Interviewer: A phenylalanine sits among the strands of this site, in the company of an isoleucine, charged arginines and proline-bearing loops. It belongs to our target, a DUF1833 domain-containing protein from Pseudomonas.

The target sequence is: MSTAQKLSVNTVRQSLFSNEFAASIDQRPPVPFRASFSRVSYPLFGDCLTITATLRDAVDNHIKTIRIIFIEDPVDNTPQRAKDVRVFYGDTAESPPSEYSTSEPLTSLNFDSQNLSISGTIDARVDDGLVNPKAHDLMMNFRLVAEPGSRRT

The starting design, a helical minibinder of 69 residues, is: SLTFEQKIAELLYLAGESLGRAYTWFFEEILENGLSPELEKAFEKSLGQIIEKYKRKILEVYEEERRRQ

Co-folded model of the target and the binder:
């Protein structure tokens, strides 16, 4: 194995470890999602760091999507209920698709503002907000580096 | 922590996003599978649920603010 080939393998491995997101839905075993961490513009909150995670079920073409919005850039914390974090969950298996959310997630975060990297856990009970609500329990664990262009100047 | 006005503005924004996604879903279903009475009922139910959800959330924010005064 050449030196160039070894360097290429290490680069791929570092990228994989730097962009990991897994979620347990309703206490089932955690499943990896494809995730990104980037700054997204919102009309009312301005530019917010956002995690978007998707899982495509190849058997039925249904897509599960998790979106986590940090209204203010995260700070390191011990486990606490966060009022500046929004969690959204959707599953296209439902027709029409249902939308689940919470503004009360439990977060435990490490954030490196110089590298724009985040790791930690978010536990969230998301519900559809209807009179007889359907709810899901999400337990999320991640280690992500923000996409290029996410730093504000 | 958000002010009362910011909480209302967030809920109005989220309601608009949800309605937009419901419309997008509905028209994409028409393109893929055609219009049917079952699809129309599902769409109308989805819109009604979104409207009721955000009406209730907004009323909760108004009631919370009234108690603070």

What kind of evidence do we have?

Designer: Every structure and every effect on binding is computed, not measured. Each design is compared with the current lead, the best so far.

Interviewer: What happens with phenylalanine in place of the binder's Trp25?

Designer: Trp25, on the first helix, rests against the target's Pro96 and Pro97. The replacement is predicted to impair binding severely. No reliable bound arrangement emerges, but proline rings stack well on aromatic faces, and the smaller ring may cover too little of this loop.

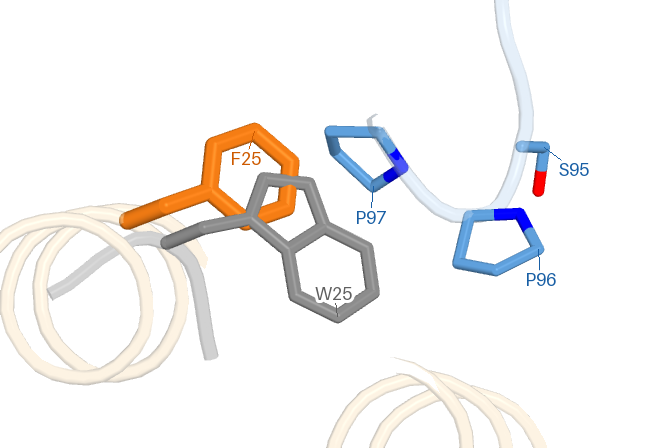
Phenylalanine (orange) in place of binder Trp25 (gray), with target Ser95, Pro96 and Pro97 in blue. These views use one predicted model apiece and draw its polar contacts as dashes; only those that persist from model to model count as bonds in the text.

Interviewer: And leucine in place of Lys53?

Designer: This lysine on the second helix lies along the target's Asp128 and Gly129, hydrogen bonding to the Asp128 backbone. Leucine is expected to hurt badly. Its position is uncertain, though a branched hydrocarbon plausibly suits this polar loop less well than a flexible, charged chain.

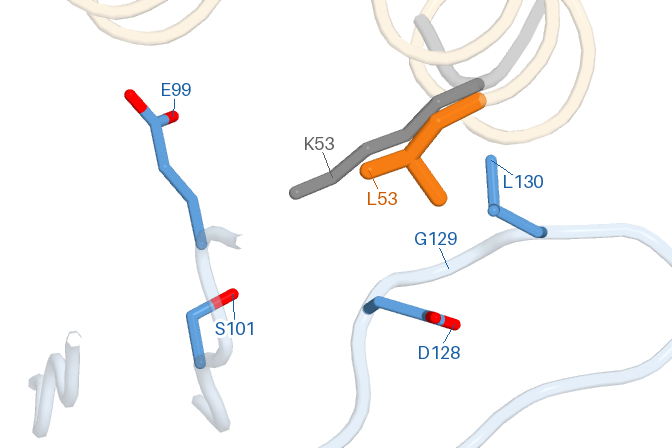
Leucine in place of Lys53, laid onto the earlier design's pose near target Asp128, Gly129 and Leu130.

Interviewer: What about isoleucine in place of Leu14, with phenylalanine in place of Ser46?

Designer: Leu14, on the first helix, touches the target's Phe88, while Ser46, on the second, meets its Pro96. Together the replacements are predicted to be damaging. Without a dependable structure, I cannot assign the loss to either.

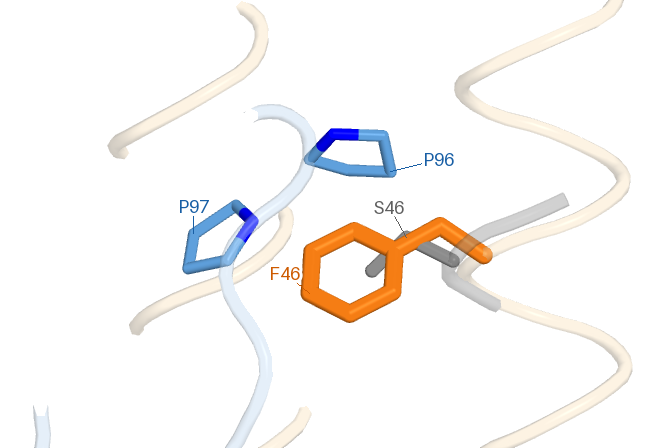
Phenylalanine in place of Ser46, beside target Pro96 and Pro97.

Interviewer: Suppose we have isoleucine in place of Tyr13 and phenylalanine in place of Lys53.

Designer: Tyr13, on the first helix, covers the target's Pro43 and Leu44, and Lys53 meets its Asp128 loop. This design is predicted to impair binding greatly, and its placement is unresolved. Losing either the broad ring or the lysine's amino group could be responsible.

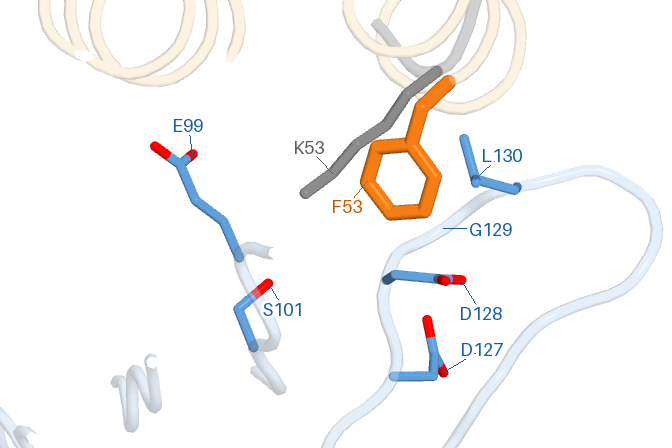
Phenylalanine in place of Lys53, overlaid on the earlier design's pose near target Asp128, Gly129 and Leu130.

Interviewer: How does leucine in place of Glu10 fare alongside glutamine in place of Lys53?

Designer: Glu10, on the first helix, leans on the target's Phe45 and forms a salt bridge with its Arg86. Lys53 bonds to the target's backbone. The pair is expected to hurt. Each replacement removes a charge, which may matter, but there are no trustworthy new contacts to inspect.

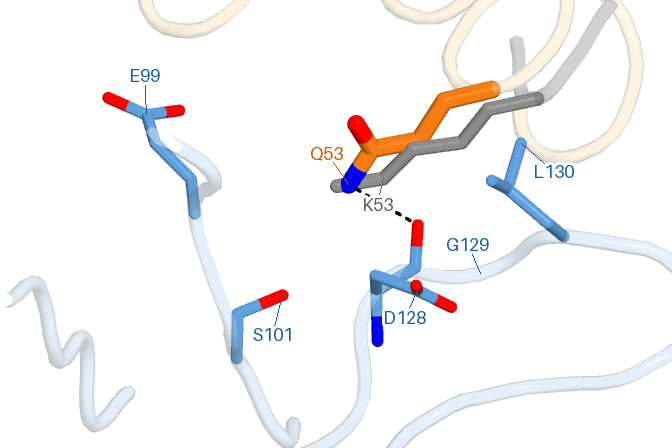
Glutamine in place of Lys53, with target Glu99, Asp128 and Gly129.

Interviewer: What does phenylalanine in place of Glu17 do?

Designer: Glu17 extends from the first helix to pair with the target's Arg67. The replacement is predicted to be highly damaging. The binder has no clear docking position, and I suspect the ring cannot compensate for the lost salt bridge.

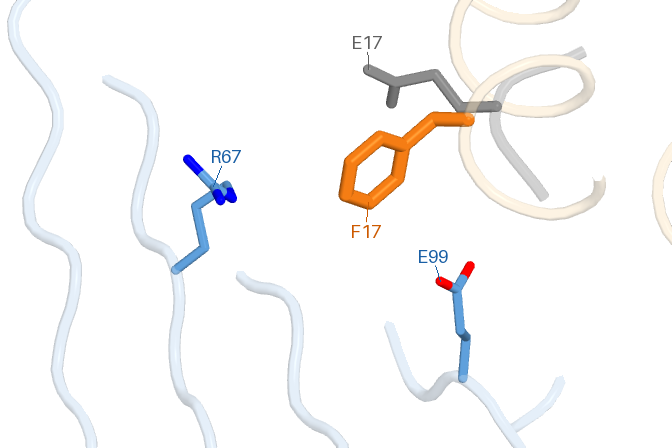
Phenylalanine in place of Glu17, near target Arg67 and Glu99.

Interviewer: And arginine in place of Ser18?

Designer: That serine, also on the first helix, hydrogen bonds to the target's Glu99. Arginine is predicted to impair binding, despite offering an opposite charge. The geometry is unsettled, but it may be too bulky, or uncomfortable near the binder's Arg21, which already pairs with that glutamate.

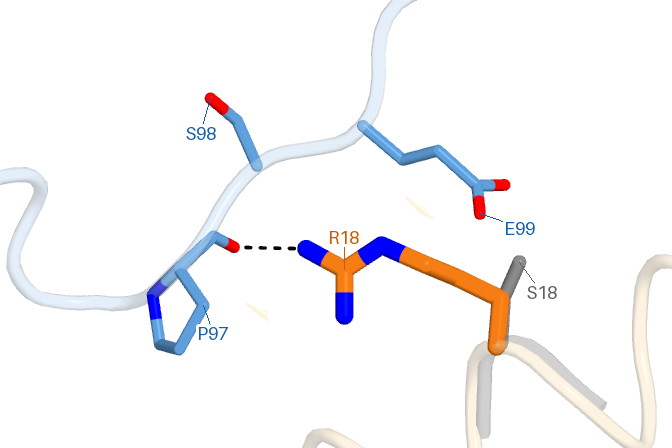
Arginine in place of Ser18, beside target Pro97, Ser98 and Glu99.

Interviewer: Take glutamine in place of both Leu2 and Lys53.

Designer: Leu2, in the binder's opening loop, only grazes the target's Arg86, while Lys53 lies against its Asp128 and Gly129. This combination is expected to hurt considerably. It yields no convincing complex, and although both designs with glutamine at position 53 fall behind, neither isolates it.

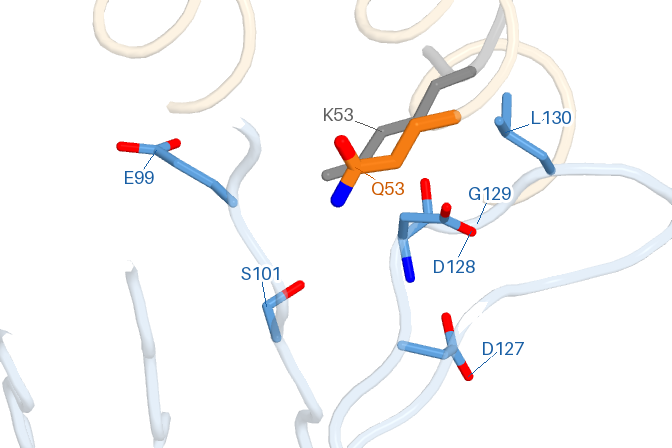
Glutamine in place of Lys53, near target Asp127, Asp128, Gly129 and Leu130.

Interviewer: What about aspartate in place of Glu10, with isoleucine in place of Arg56?

Designer: Glu10 contacts the target's Phe45 and Arg86. Arg56, on the second helix, bonds to the backbone of target Gly129 and Leu130 and rests on Leu130 and Val131. The replacements are predicted to be very damaging, leaving the binding mode unclear. Aspartate shortens one side chain and isoleucine strips the other of hydrogen bond donors, so either might contribute.

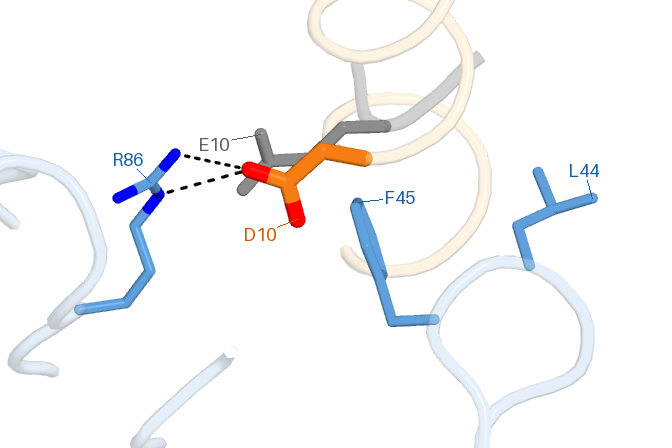
Aspartate in place of Glu10, with target Leu44, Phe45 and Arg86.

Interviewer: And tyrosine in place of Glu10, plus phenylalanine in place of Gln49?

Designer: Glu10 has its salt bridge, and Gln49, on the second helix, touches the target's Leu130. The design is predicted to impair binding sharply. Neither ring can be located with confidence, so the contacts offer no explanation.

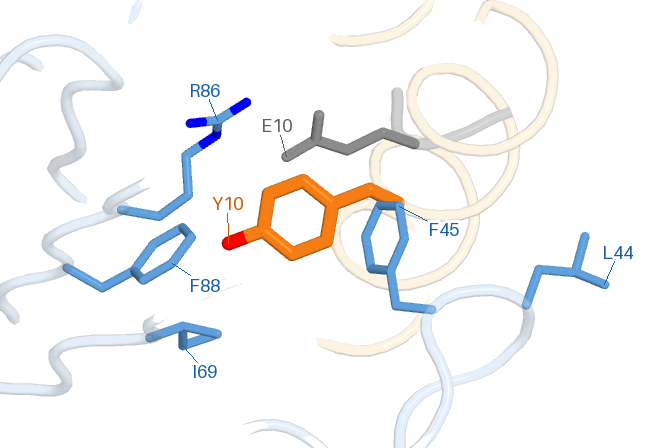
Tyrosine in place of Glu10, among target Phe45, Ile69, Arg86 and Phe88.

Interviewer: What does aspartate in place of Glu10 do alone?

Designer: The glutamate reaches both Phe45 and Arg86 on the target. Shortening it is expected to hurt a great deal. No firm structure results, but the charge is unchanged, which suggests that reach or packing matters here. Aspartate is also less comfortable in a helix.

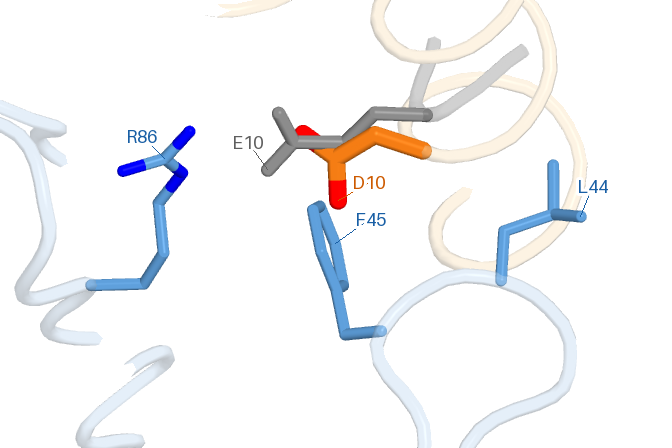
Aspartate in place of Glu10, beside target Leu44, Phe45 and Arg86.

Interviewer: How about arginine in place of Lys7, with phenylalanine in place of Leu14?

Designer: Lys7, on the first helix, has no lasting contact with the target, while Leu14 meets target Phe88. This pair is predicted to improve binding, and the design becomes the current lead. Phe14 touches both Ile69 and Phe88 on the target's strands, whereas Arg7 still has no regular partner. The ring's wider hydrophobic coverage is a plausible reason, though neither replacement is isolated.

Elsewhere, binder Leu2 gains contact with target Ile71, and binder Tyr13 with target Tyr42. Lys53 shifts its hydrogen bond from the backbone of target Asp128 to that of Glu99.

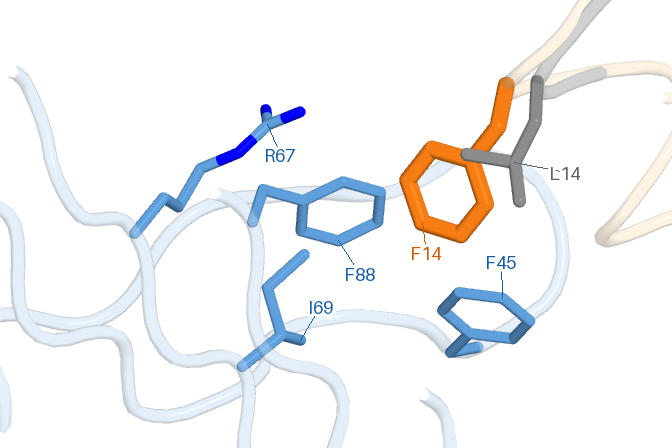
Phenylalanine in place of Leu14, among target Phe45, Arg67, Ile69 and Phe88.

Interviewer: On that background, what happens with tyrosine in place of Ala42?

Designer: Ala42, on the second helix, just brushes the target's Pro96. The replacement is predicted to be damaging. Tyrosine does settle against the proline, so the contacts do not explain the loss.

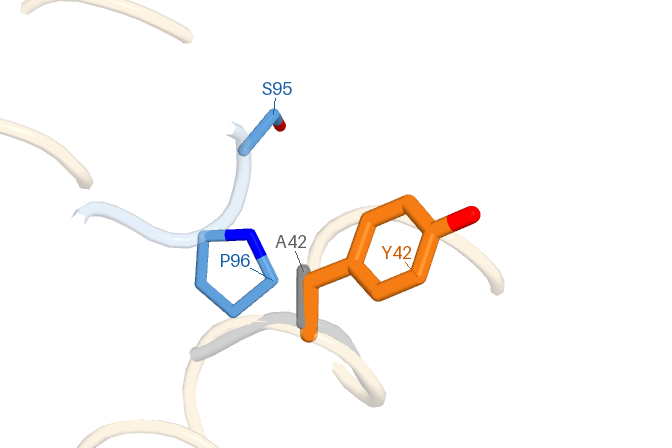
Tyrosine in place of Ala42, near target Ser95 and Pro96.

Interviewer: And histidine in place of Ser46?

Designer: The serine sits against that same target proline. Histidine is expected to help, and it joins the current lead. It keeps the Pro96 contact and adds a hydrogen bond to the backbone of target Pro97. A compact polar ring may suit a loop offering both proline surfaces and backbone oxygens.

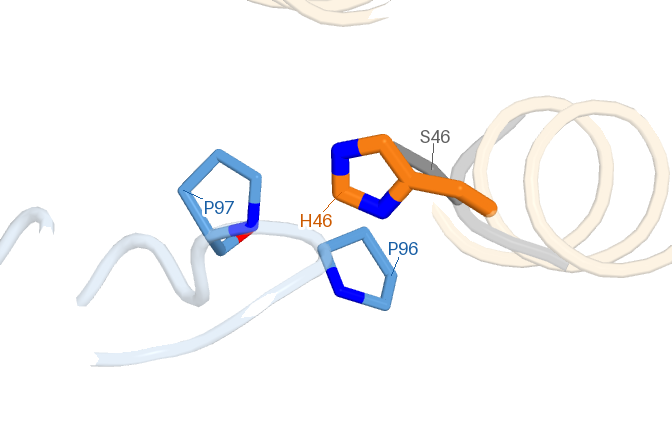
Histidine in place of Ser46, beside target Pro96 and Pro97.

Interviewer: What about glutamine in place of Ser18?

Designer: Ser18 has its hydrogen bond to the target's Glu99. The replacement is predicted to be advantageous, so it is carried forward. Glutamine lies against Glu99, trading the bond for packing. It perhaps fills the space better than serine without bringing arginine's bulk and charge.

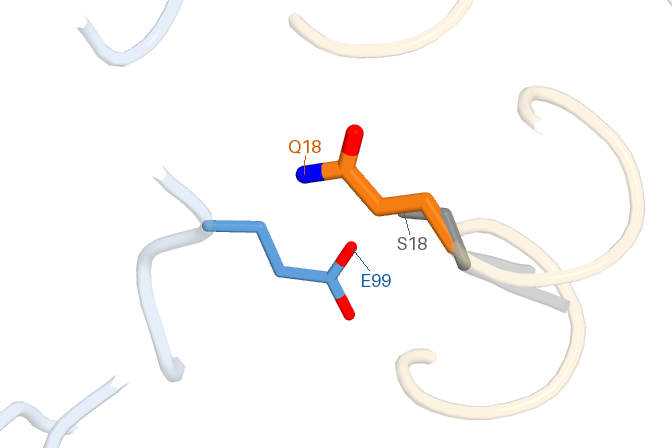
Glutamine in place of Ser18, next to target Glu99.

Interviewer: Suppose we have tyrosine in place of Glu10 and lysine in place of Arg56.

Designer: In the current lead, Glu10 meets target Phe45 and Arg86, while Arg56 bonds to the backbone of target Gly129 and touches Val131. The pair is predicted to be tolerated, with binding about unchanged, and is not kept.

Tyr10 rests on target Phe45 and Ile71, and Lys56 only skims Val131. The binder's Tyr13 gains target Leu44 and Phe45, and its Phe14 also reaches Phe45. Added packing may offset the lost polar bonds, so the salt bridge to Arg86 appears dispensable in this setting.

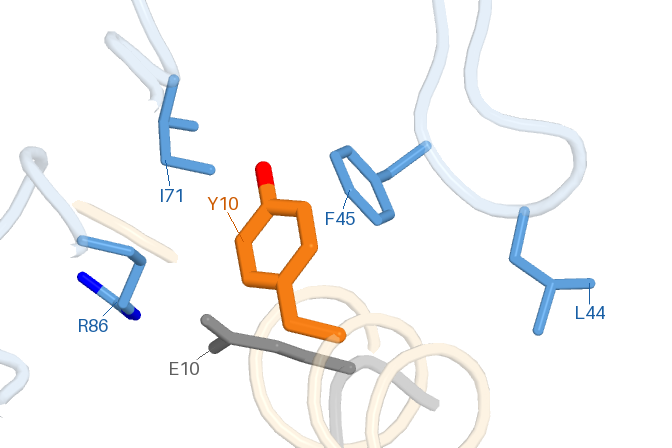
Tyrosine in place of Glu10, among target Leu44, Phe45, Ile71 and Arg86.

Interviewer: And isoleucine in place of Trp25?

Designer: Here the tryptophan covers target Pro96 and Pro97 and hydrogen bonds to Ser95. Isoleucine is expected to hurt severely, and the current lead stands. No credible complex emerges. Like phenylalanine, isoleucine lacks tryptophan's breadth and ring nitrogen, which suggests that being hydrophobic is not enough here.

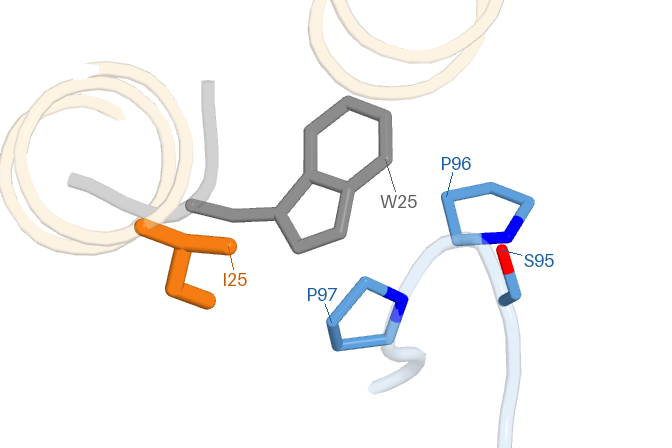
Isoleucine in place of Trp25, with target Ser95, Pro96 and Pro97.

Interviewer: Which design comes out best overall?

Designer: The one with arginine in place of Lys7, phenylalanine in place of Leu14, glutamine in place of Ser18 and histidine in place of Ser46. Together these are predicted to improve binding greatly over the start, with a confidently modelled interface.

Its sequence is: SLTFEQRIAELLYFAGEQLGRAYTWFFEEILENGLSPELEKAFEKHLGQIIEKYKRKILEVYEEERRRQ

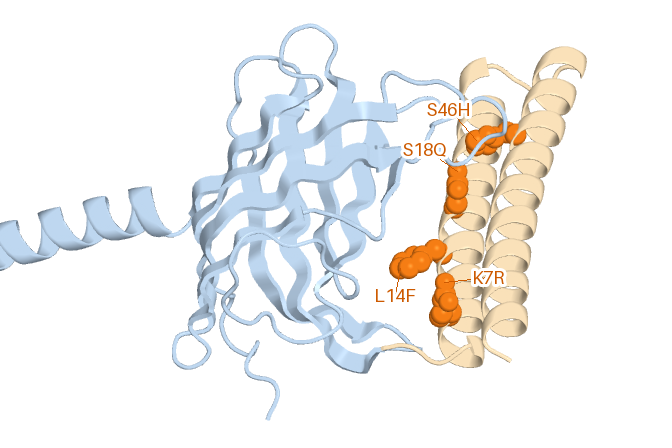
The whole final complex, with the target pale blue, the binder pale orange and side chains that differ from the start as orange spheres.

Interviewer: So what does this target want from a binder?

Designer: On the first helix, the predictions favor aromatic rings interspersed with polar partners. Tryptophan at position 25 covers target Pro96 and Pro97. Phenylalanine at 14 meets target Ile69 and Phe88, and tyrosine at 13 meets target Tyr42 and Pro43, though the evidence for both comes from paired replacements. Glutamate at 17 answers target Arg67, while glutamine at 18 joins the binder's Arg21 at target Glu99. Position 10 seems to need enough length to reach target Phe45, as glutamate does.

On the second helix, they favor histidine at 46 against target Pro96, although its backbone hydrogen bond is absent from the final model. Lysine at 53 and, less certainly, arginine at 56 provide long hydrogen bond donors for the target's loop from Asp128 to Val131.

The predictions argue against shrinking Trp25, shortening Glu10 to aspartate, making Glu17 or Lys53 hydrophobic, and putting arginine at 18 or tyrosine at 42. They favor modest enlargement of side chains already touching the target, with the surrounding polar partners kept in place.